# A nanobody against the helices and loops of uL13

The chemical problem on this face of large ribosomal subunit protein uL13 is one of mixed character. Leucine, isoleucine, valine and methionine side chains lie among lysines, arginines and histidines, so a binder has to deal with oily and basic surface at once.

Target sequence: MPTYTPKAGDTTRSWYVIDASDVVLGRLASAAATLLRGKHKPTFTPNVDGGDFVIVINADKIAVSGDKLTKKFAYRHSGYPGGLRKRTIGELLEKHPTRVVENAIIGMLPHNKLGRQIQKKLKVYAGPDHPHAAQQPIPFEIKQVAQ

Starting nanobody: QVQLQESGGGLVQAGGSLRLSCAASGNTDLILMTGWYRQAPGKERELVASILFDGSTNYADSVKGRFTISRDNAKNTVYLQMNSLKPEDTAVYYCAALVLYEDDDDDDYPGVYQYWGQGTQVTVSS

Predicted starting complex, target first:
């Protein structure tokens, strides 16, 4: 077999799909960033986008570690107009799960031109469906300590 | 808006330890993630460690087992404990916070803002 030596533009990309259901956000974000950057590949080169496409589904069912109350519905109905309301990331996760998950992953990527290129390979969806069946994405399982 | 102030940098011998602090002020309740980045001369800025709002942590391979990121929510301060320092750890270290929208709006576009501190120099001598 020929020995592969990476060069700029010499990239073979796979597509992965990660089910976010009951996956802790930090572990999902770390795994997705690894796949996006290509750190799982023997050909990884930090200056070259050799990574893969990552689809995340069921972002609305993501788990968070630590205080379980951060995922709880933070609807705070008070008798006061404009009442004292403390907005939390848990409230944003309920309203905008794809944005929260997406930005947790993006935050682990390089913050430069390369990173902006890499983040275009990330596709996050709230529910179980996605439009990328033609790409034949490979299911990726994140191992974590669960129940 | 969020402001970040780093402290704790300095000169240290190889094998030594330093603790960096990143004090956050302003609208800190919407910080999704705080991270430490470093930039050595002639190199790209790289993520060293990060901590999400739920306490989950992530580390670069080069610092795993030597560096620990932690957060004190009462002080709105994130720390980087750096042990077993090596000359290759020499860099300017930056604290950064990733913040989603400060406003409780029904907009489908929660904004994403990245705020940076001024940086603190860490120099590890042989």
């Amino acid at each position: 077999m020929p020995t592969y030596t990476p060069k700029a533009g010499d990239t073979t990309r796979s597509w992965y799909v990660i089910d976010a259901s009951d996956v802790v956000l930090g572990r999902l974000a770390s795994a997705a960033a690894t796949l996006l950057r290509g750190k799982h590949k023997p050909t990884f080169t930090p200056n070259v986008d050799g990574g893969d496409f990552v689809i995340v589904i069921n972002a609305d069912k993501i788990a968070v570690s630590g205080d379980k109350l951060t995922k709880k519905f933070a609807y705070r109905h008070s008798g006061y107009p404009g009442g004292l309301r403390k907005r939390t990331i848990g409230e944003l996760l309920e309203k905008h799960p794809t944005r929260v998950v997406e930005n947790a992953i993006i935050g682990m990527l390089p913050h430069n031109k390369l990173g902006r290129q890499i983040q275009k390979k990330l596709k996050v969806y709230a529910g179980p469906d996605h439009p990328h069946a033609a790409q034949q994405p490979i299911p990726f399982e994140i191992k974590q300590v669960a129940q | 808006q969020v402001q970040l102030q780093e402290s704790g940098g300095g000169l240290v011998q190889a094998g030594g330890s330093l603790r960096l602090s990143c004090a956050a002020s302003g609208n800190t309740d919407l910080i999704l993630m705080t991270g430490w980045y470093r930039q050595a001369p002639g190199k790209e800025r790289e993520l060293v460690a990060s901590i999400l709002f739920d306490g989950s942590t992530n580390y670069a391979d080069s610092v795993k087992g030597r560096f620990t990121i932690s957060r004190d929510n009462a002080k709105n301060t994130v720390y980087l404990q750096m042990n077993s320092l090596k000359p290759e750890d020499t860099a300017v270290y930056y604290c950064a916070a990733l913040v989603l929208y400060e406003d409780d709006d029904d907009d489908d576009y929660p904004g994403v803002y990245q705020y940076w501190g001024q940086g603190t120099q860490v120099t590890v001598s042989s």

All structures and outcomes here are computed rather than measured, with each binding change reflecting how a structure prediction model rates that variant's interface. Numbering is sequential along each chain and follows no antibody scheme. Edits always refer to the nanobody, and each design is built on and compared with the best so far, called the working design.

## The acidic stretch of CDR3 and the CDR2 loop

As a result of D103→F and D104→L, predicted affinity decreases. Of these CDR3 aspartates, D103 has no lasting contact and D104 only grazes target R85, yet the variant cannot be placed reliably. Removing negative charge near a basic loop may be the cost. The starting sequence stays.

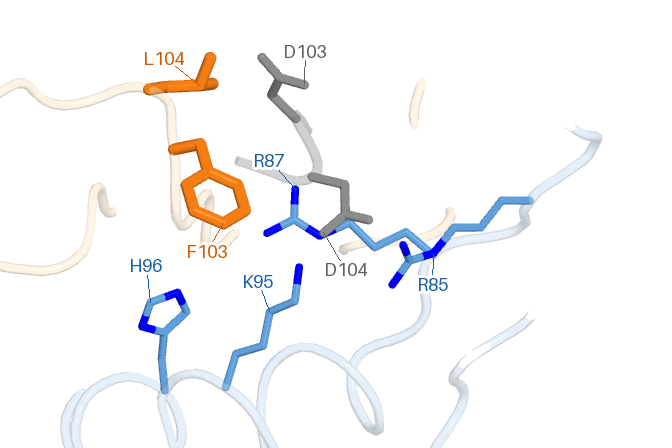
D103→F and D104→L laid onto the earlier pose near target R85, R87, K95 and H96, with old side chains gray, new ones orange and target residues blue. These views use one predicted model apiece and draw its polar contacts as dashes; a bond that most other predictions lack is treated as absent in the text.

The mutant carrying D54→Y and Q114→E is classified as strongly affinity-reducing in the prediction. In CDR2, D54 rests against target V64 and S65 and hydrogen-bonds to the S65 backbone, while Q114 in CDR3 just brushes target H111. No dependable pose emerges. Tyrosine may be too large for the aspartate's niche, though the edits are not separated.

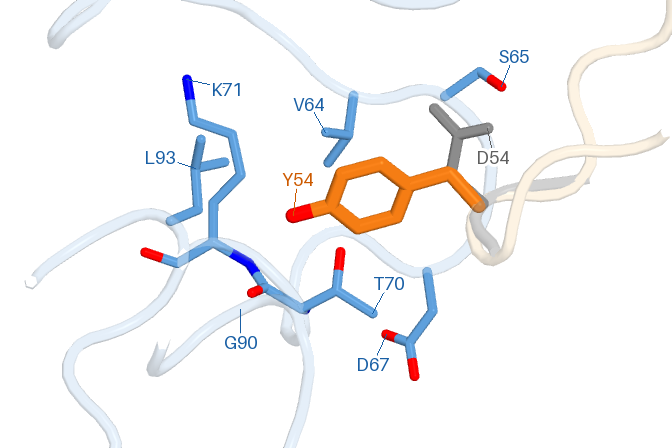
D54→Y laid onto the earlier pose near target V64, S65, D67 and T70.

## Where CDR1 and CDR3 meet the target

L30→Q with E102→D is worth a look, because it improves predicted binding. Residue 30 in CDR1 moves from target R87 to K86, and the faint contact of residue 102 shifts the same way. Binder D29 now lies against target T88 and forms a backbone-to-backbone hydrogen bond with I89. CDR1 appears to settle more closely, though neither edit can be credited alone. Both enter the working design.

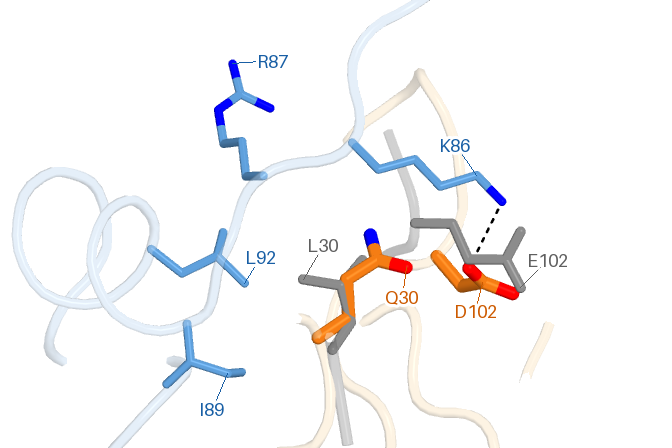
L30→Q and E102→D beside target K86, R87, I89 and L92.

Seemingly, the variant with L32→G and V112→W has far lower predicted affinity than the working design. Binder L32 sits against target I89, N103 and A104, and V112 against N103. Glycine removes a nonpolar side chain and tryptophan adds much bulk, and either could explain why the complex is no longer modelled with confidence.

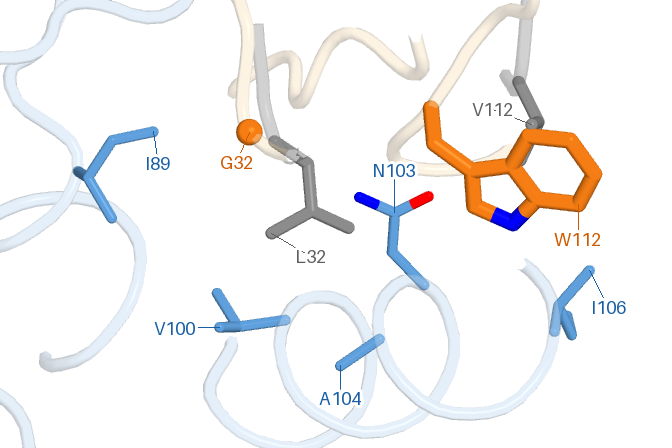
L32→G and V112→W near target I89, V100, N103 and A104.

The L32→I and L100→Y change seems to hurt predicted binding badly. Binder L100 meets target I89, V100 and N103, sharing a patch with L32. The variant has no trustworthy pose. Isoleucine branches closer to the backbone and tyrosine is larger with a polar tip, so shape may matter here as well as hydrophobicity.

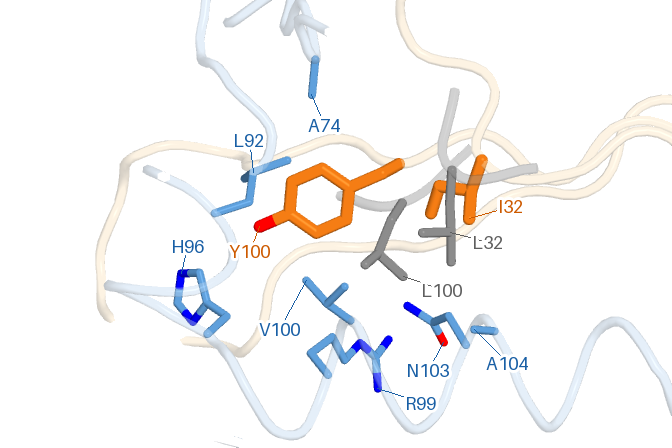
L32→I and L100→Y near target L92, V100, N103 and A104.

As a result of L100→F and Y101→E, computed affinity falls. Phenylalanine keeps the leucine's partners and adds target L92 and R99, while residue 101 loses its light touch on L92. Binder N27 gains a hydrogen bond to target K86, but D29 loses T88 and its backbone bond to I89, and binder D61 loses a salt bridge with target K39. The ring may displace the binder, or the added acid may be unwelcome.

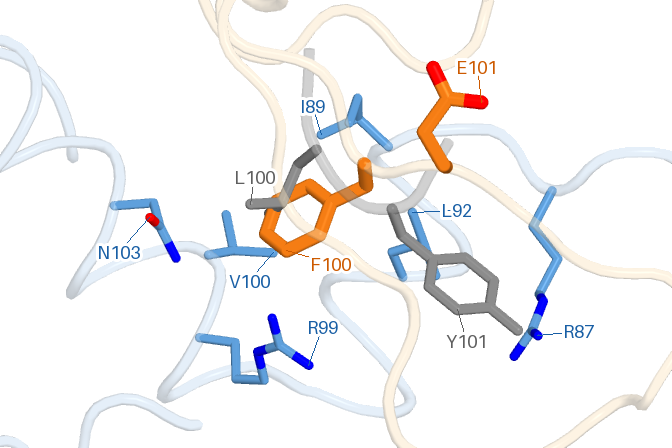
L100→F and Y101→E with target I89, L92, R99, V100 and N103.

The D107→V mutant is predicted to be affinity-reducing. Neither side chain holds a steady contact with the target, so contacts do not explain the loss. A change in loop shape or long-range charge attraction is possible.

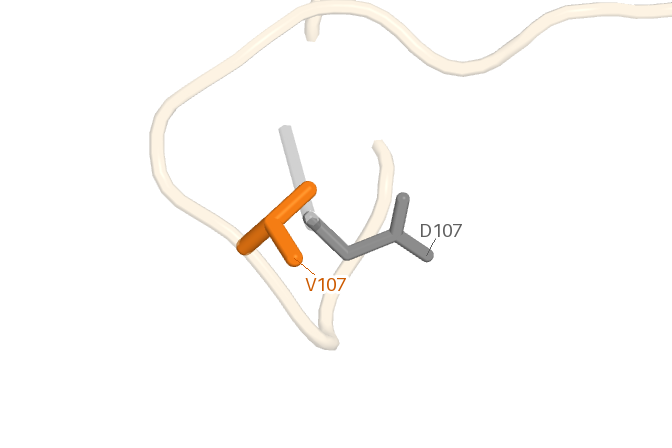
D107→V, with no target residue close enough to be drawn.

I31→P with L100→Q deserves a look, because it severely impairs modelled binding. I31 in CDR1 only skims target I89, whereas L100 sits against I89, V100 and N103. The pose becomes uncertain. Proline may distort CDR1, and glutamine brings a polar amide to a largely nonpolar patch.

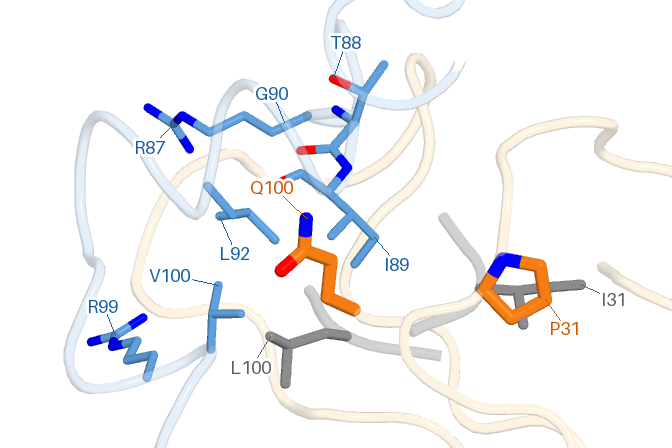
I31→P and L100→Q laid onto the earlier pose near target T88, I89, L92 and V100.

## CDR2 and the length of CDR3

The S56→Y and L98→H variant appears to have about the same predicted affinity as the working design. Serine in CDR2 only grazes target V24, G26 and S65, while tyrosine lies against G26 and R27. Residue 98 stays marginal, exchanging a light touch on target N103 for one on H111, and binder F53 gains target L25. The added contacts bring no net benefit, and the pair is not kept.

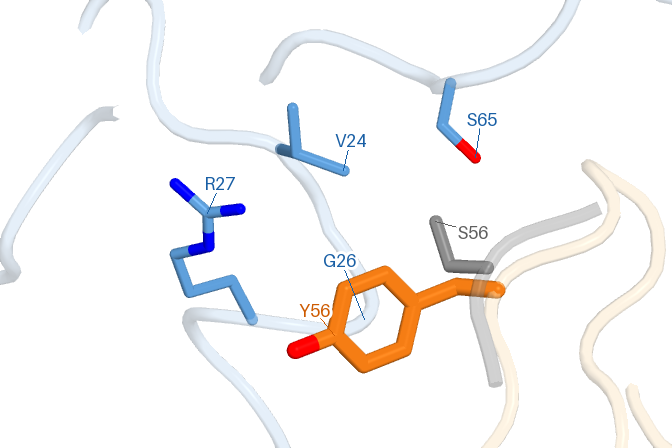
S56→Y near target V24, G26, R27 and S65.

The Y101→R change seems to help predicted binding. Tyrosine just reaches target L92, and arginine makes no persistent contact. Binder F53 picks up target L25, but it also did so in the previous design without a gain, so contacts leave the improvement unexplained. Arginine might steady the neighbouring acidic stretch of CDR3. R101 is carried forward.

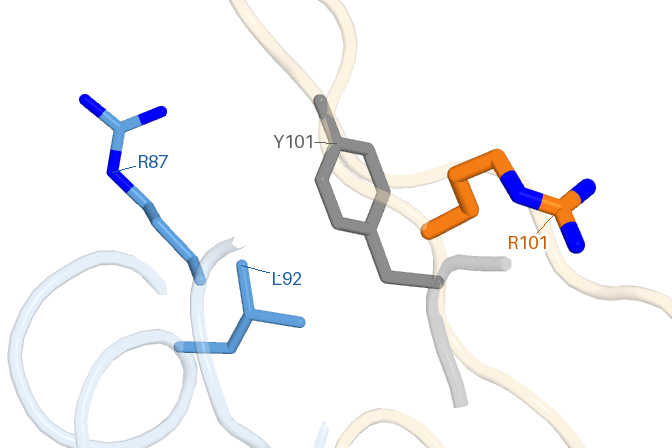
Y101→R near target R87 and L92.

As a result of D102→F, predicted affinity drops. In the current working design, D102 forms a salt bridge with target R87. Phenylalanine spreads over R87, L92, K95 and H96, and binder D107 gains a salt bridge with K95. However, D29 loses its hold on target T88 and I89, and L100 loses I89. The broader contact apparently does not repay the lost charge pair and the loosening around I89.

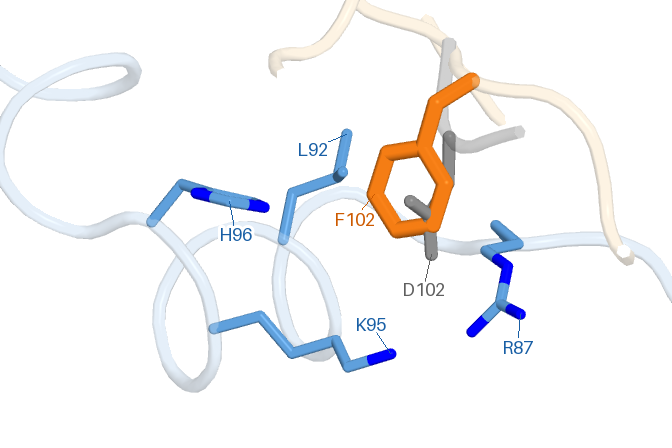
D102→F among target R87, L92, K95 and H96.

The L100→E mutant is classed as strongly affinity-reducing by the model. Leucine here contacts target I89, R99, V100 and N103, and glutamate leaves no reliable pose. This edit isolates position 100. Even with R99 nearby, a carboxylate probably pays too much to shed its water against isoleucine and valine.

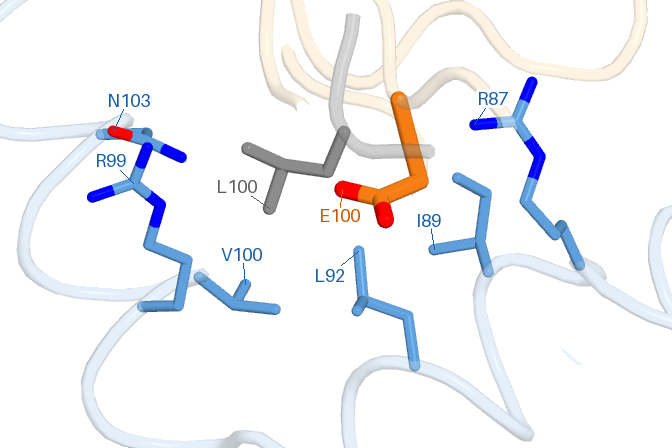
L100→E near target I89, L92, R99, V100 and N103.

S56→Y with P110→F merits a look, because it strengthens predicted binding. Tyrosine extends the contact at position 56 from target G26 to V24 and R27. Phenylalanine keeps the proline's partners H96 and R99, but gives up L92 and a backbone hydrogen bond to R99. Binder D102 gains a salt bridge with target K95 as D108 loses one, D104 pairs with R85, and N27 meets K86. Meanwhile F53 loses target L25 and L100 loses R99.

Aromatic rings suit the flat faces of arginine and histidine, which may contribute. S56→Y gave no net gain alongside L98→H, but neither of the present edits is tested alone. Both join the working design.

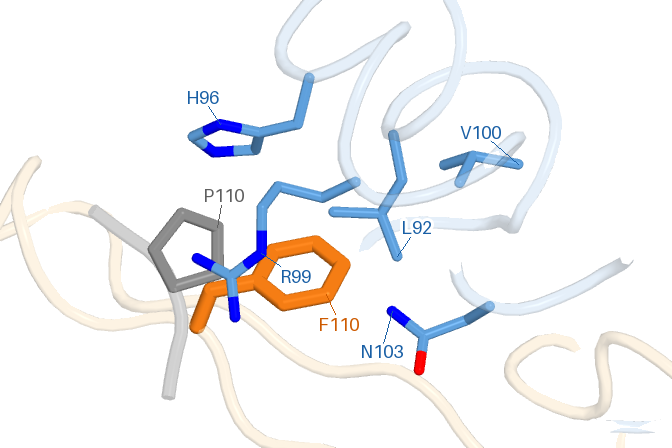
P110→F beside target L92, H96 and R99.

Seemingly, the N58→L variant's computed affinity matches that of the working design. Leucine keeps the contact with target M108 but cannot make asparagine's hydrogen bond to S30, and binder M33 loses target A104. That hydrogen bond looks dispensable, or nonpolar contact compensates for it. N58 stays.

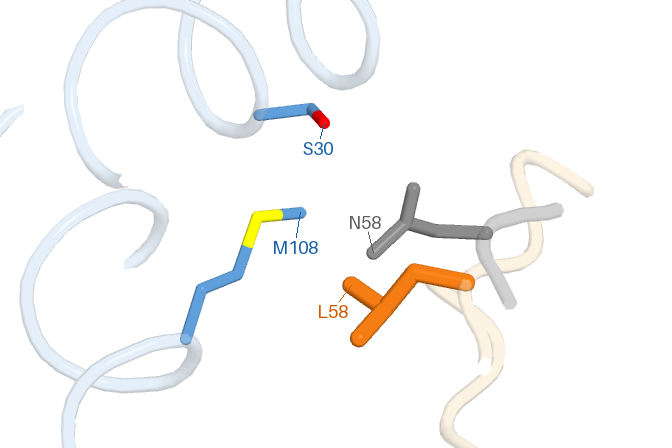
N58→L beside target S30 and M108.

The Y109→H and V112→A change seems to do little to predicted binding. Residue 109 has no stable contact in either form, alanine only brushes target N103 where valine rested against it, and binder D104 loses its salt bridge with target R85. These contacts appear to be secondary, and the edits are not kept.

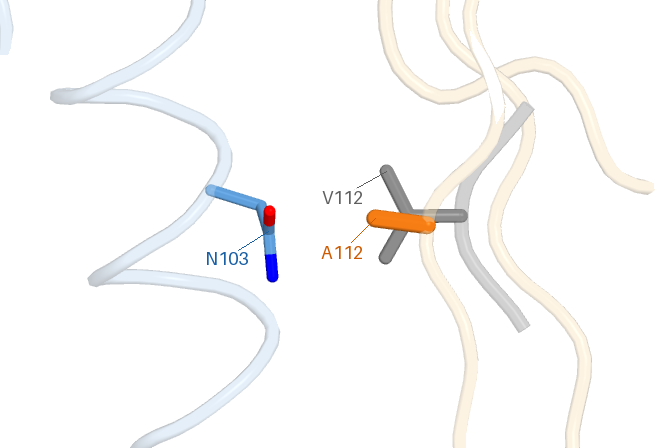
V112→A beside target N103.

## The target's V64 and I89 surfaces

As a result of D54→W, predicted affinity falls sharply. The aspartate's fit against target V64 and S65, with its hydrogen bond to the S65 backbone, gives way to an unresolved pose. This single edit agrees with the earlier tyrosine design in suggesting that a large ring cannot replace a small hydrogen-bond acceptor here.

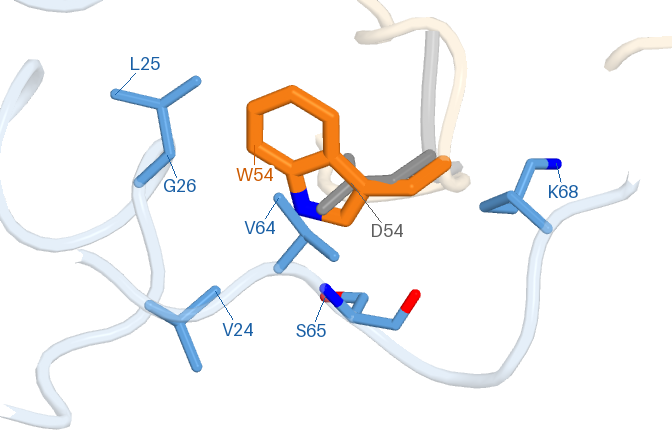
D54→W laid onto the earlier pose near target V24, L25, V64, S65 and K68.

The mutant with F53→G and L100→R is predicted to be strongly affinity-reducing. Binder F53 covers target V64, T70 and I89, and L100 meets I89, V100 and N103. The variant cannot be positioned with confidence. Both edits strip nonpolar cover from I89, and their shares of the loss are unknown.

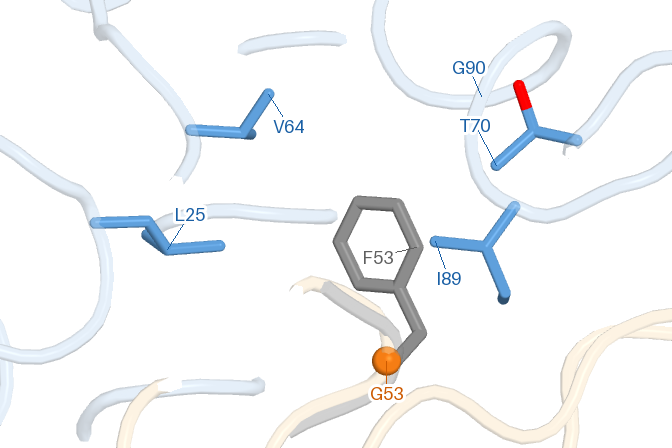
F53→G and L100→R laid onto the earlier pose near target L25, V64, T70 and I89.

## What the predictions favor

The best design overall carries L30→Q, S56→Y, Y101→R, E102→D and P110→F. Its predicted binding is far better than that of the start, and its interface is modelled with confidence.

Final nanobody: QVQLQESGGGLVQAGGSLRLSCAASGNTDQILMTGWYRQAPGKERELVASILFDGYTNYADSVKGRFTISRDNAKNTVYLQMNSLKPEDTAVYYCAALVLRDDDDDDDYFGVYQYWGQGTQVTVSS

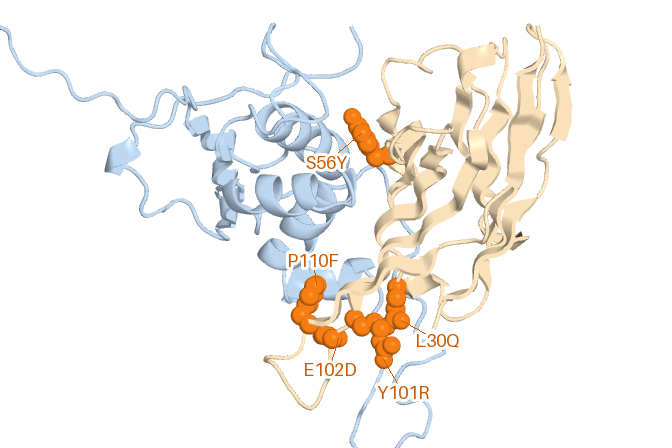
The final complex, with the target pale blue, the binder pale orange and side chains that differ from the start shown as orange spheres.

The predictions favor nonpolar cover around target I89, supplied by binder L32, F53 and L100, beside a backbone hydrogen bond from D29. Every design that replaces L100 fares worse, although only glutamate is tested alone and the evidence for L32 and F53 comes from paired edits. Binder position 54 appears to need a small acceptor for the target's S65 backbone.

Around this core, the favored design pairs CDR3 aspartates 102, 104 and 107 with target R85, R87 and K95. It sets aromatic Y56 and F110 against target R27 and H96/R99, and has arginine at 101 for reasons the contacts do not show. Binder M33 covers target G107 and M108, while framework Y37 and E44 hydrogen-bond to H111 and N112, all untested by edits. Positions 58, 109 and 112 tolerate the modest replacements tried.

The predictions argue against charged or polar side chains at binder position 100, large rings at 54, and hydrophobic replacements for the tested CDR3 aspartates, even those with little direct contact.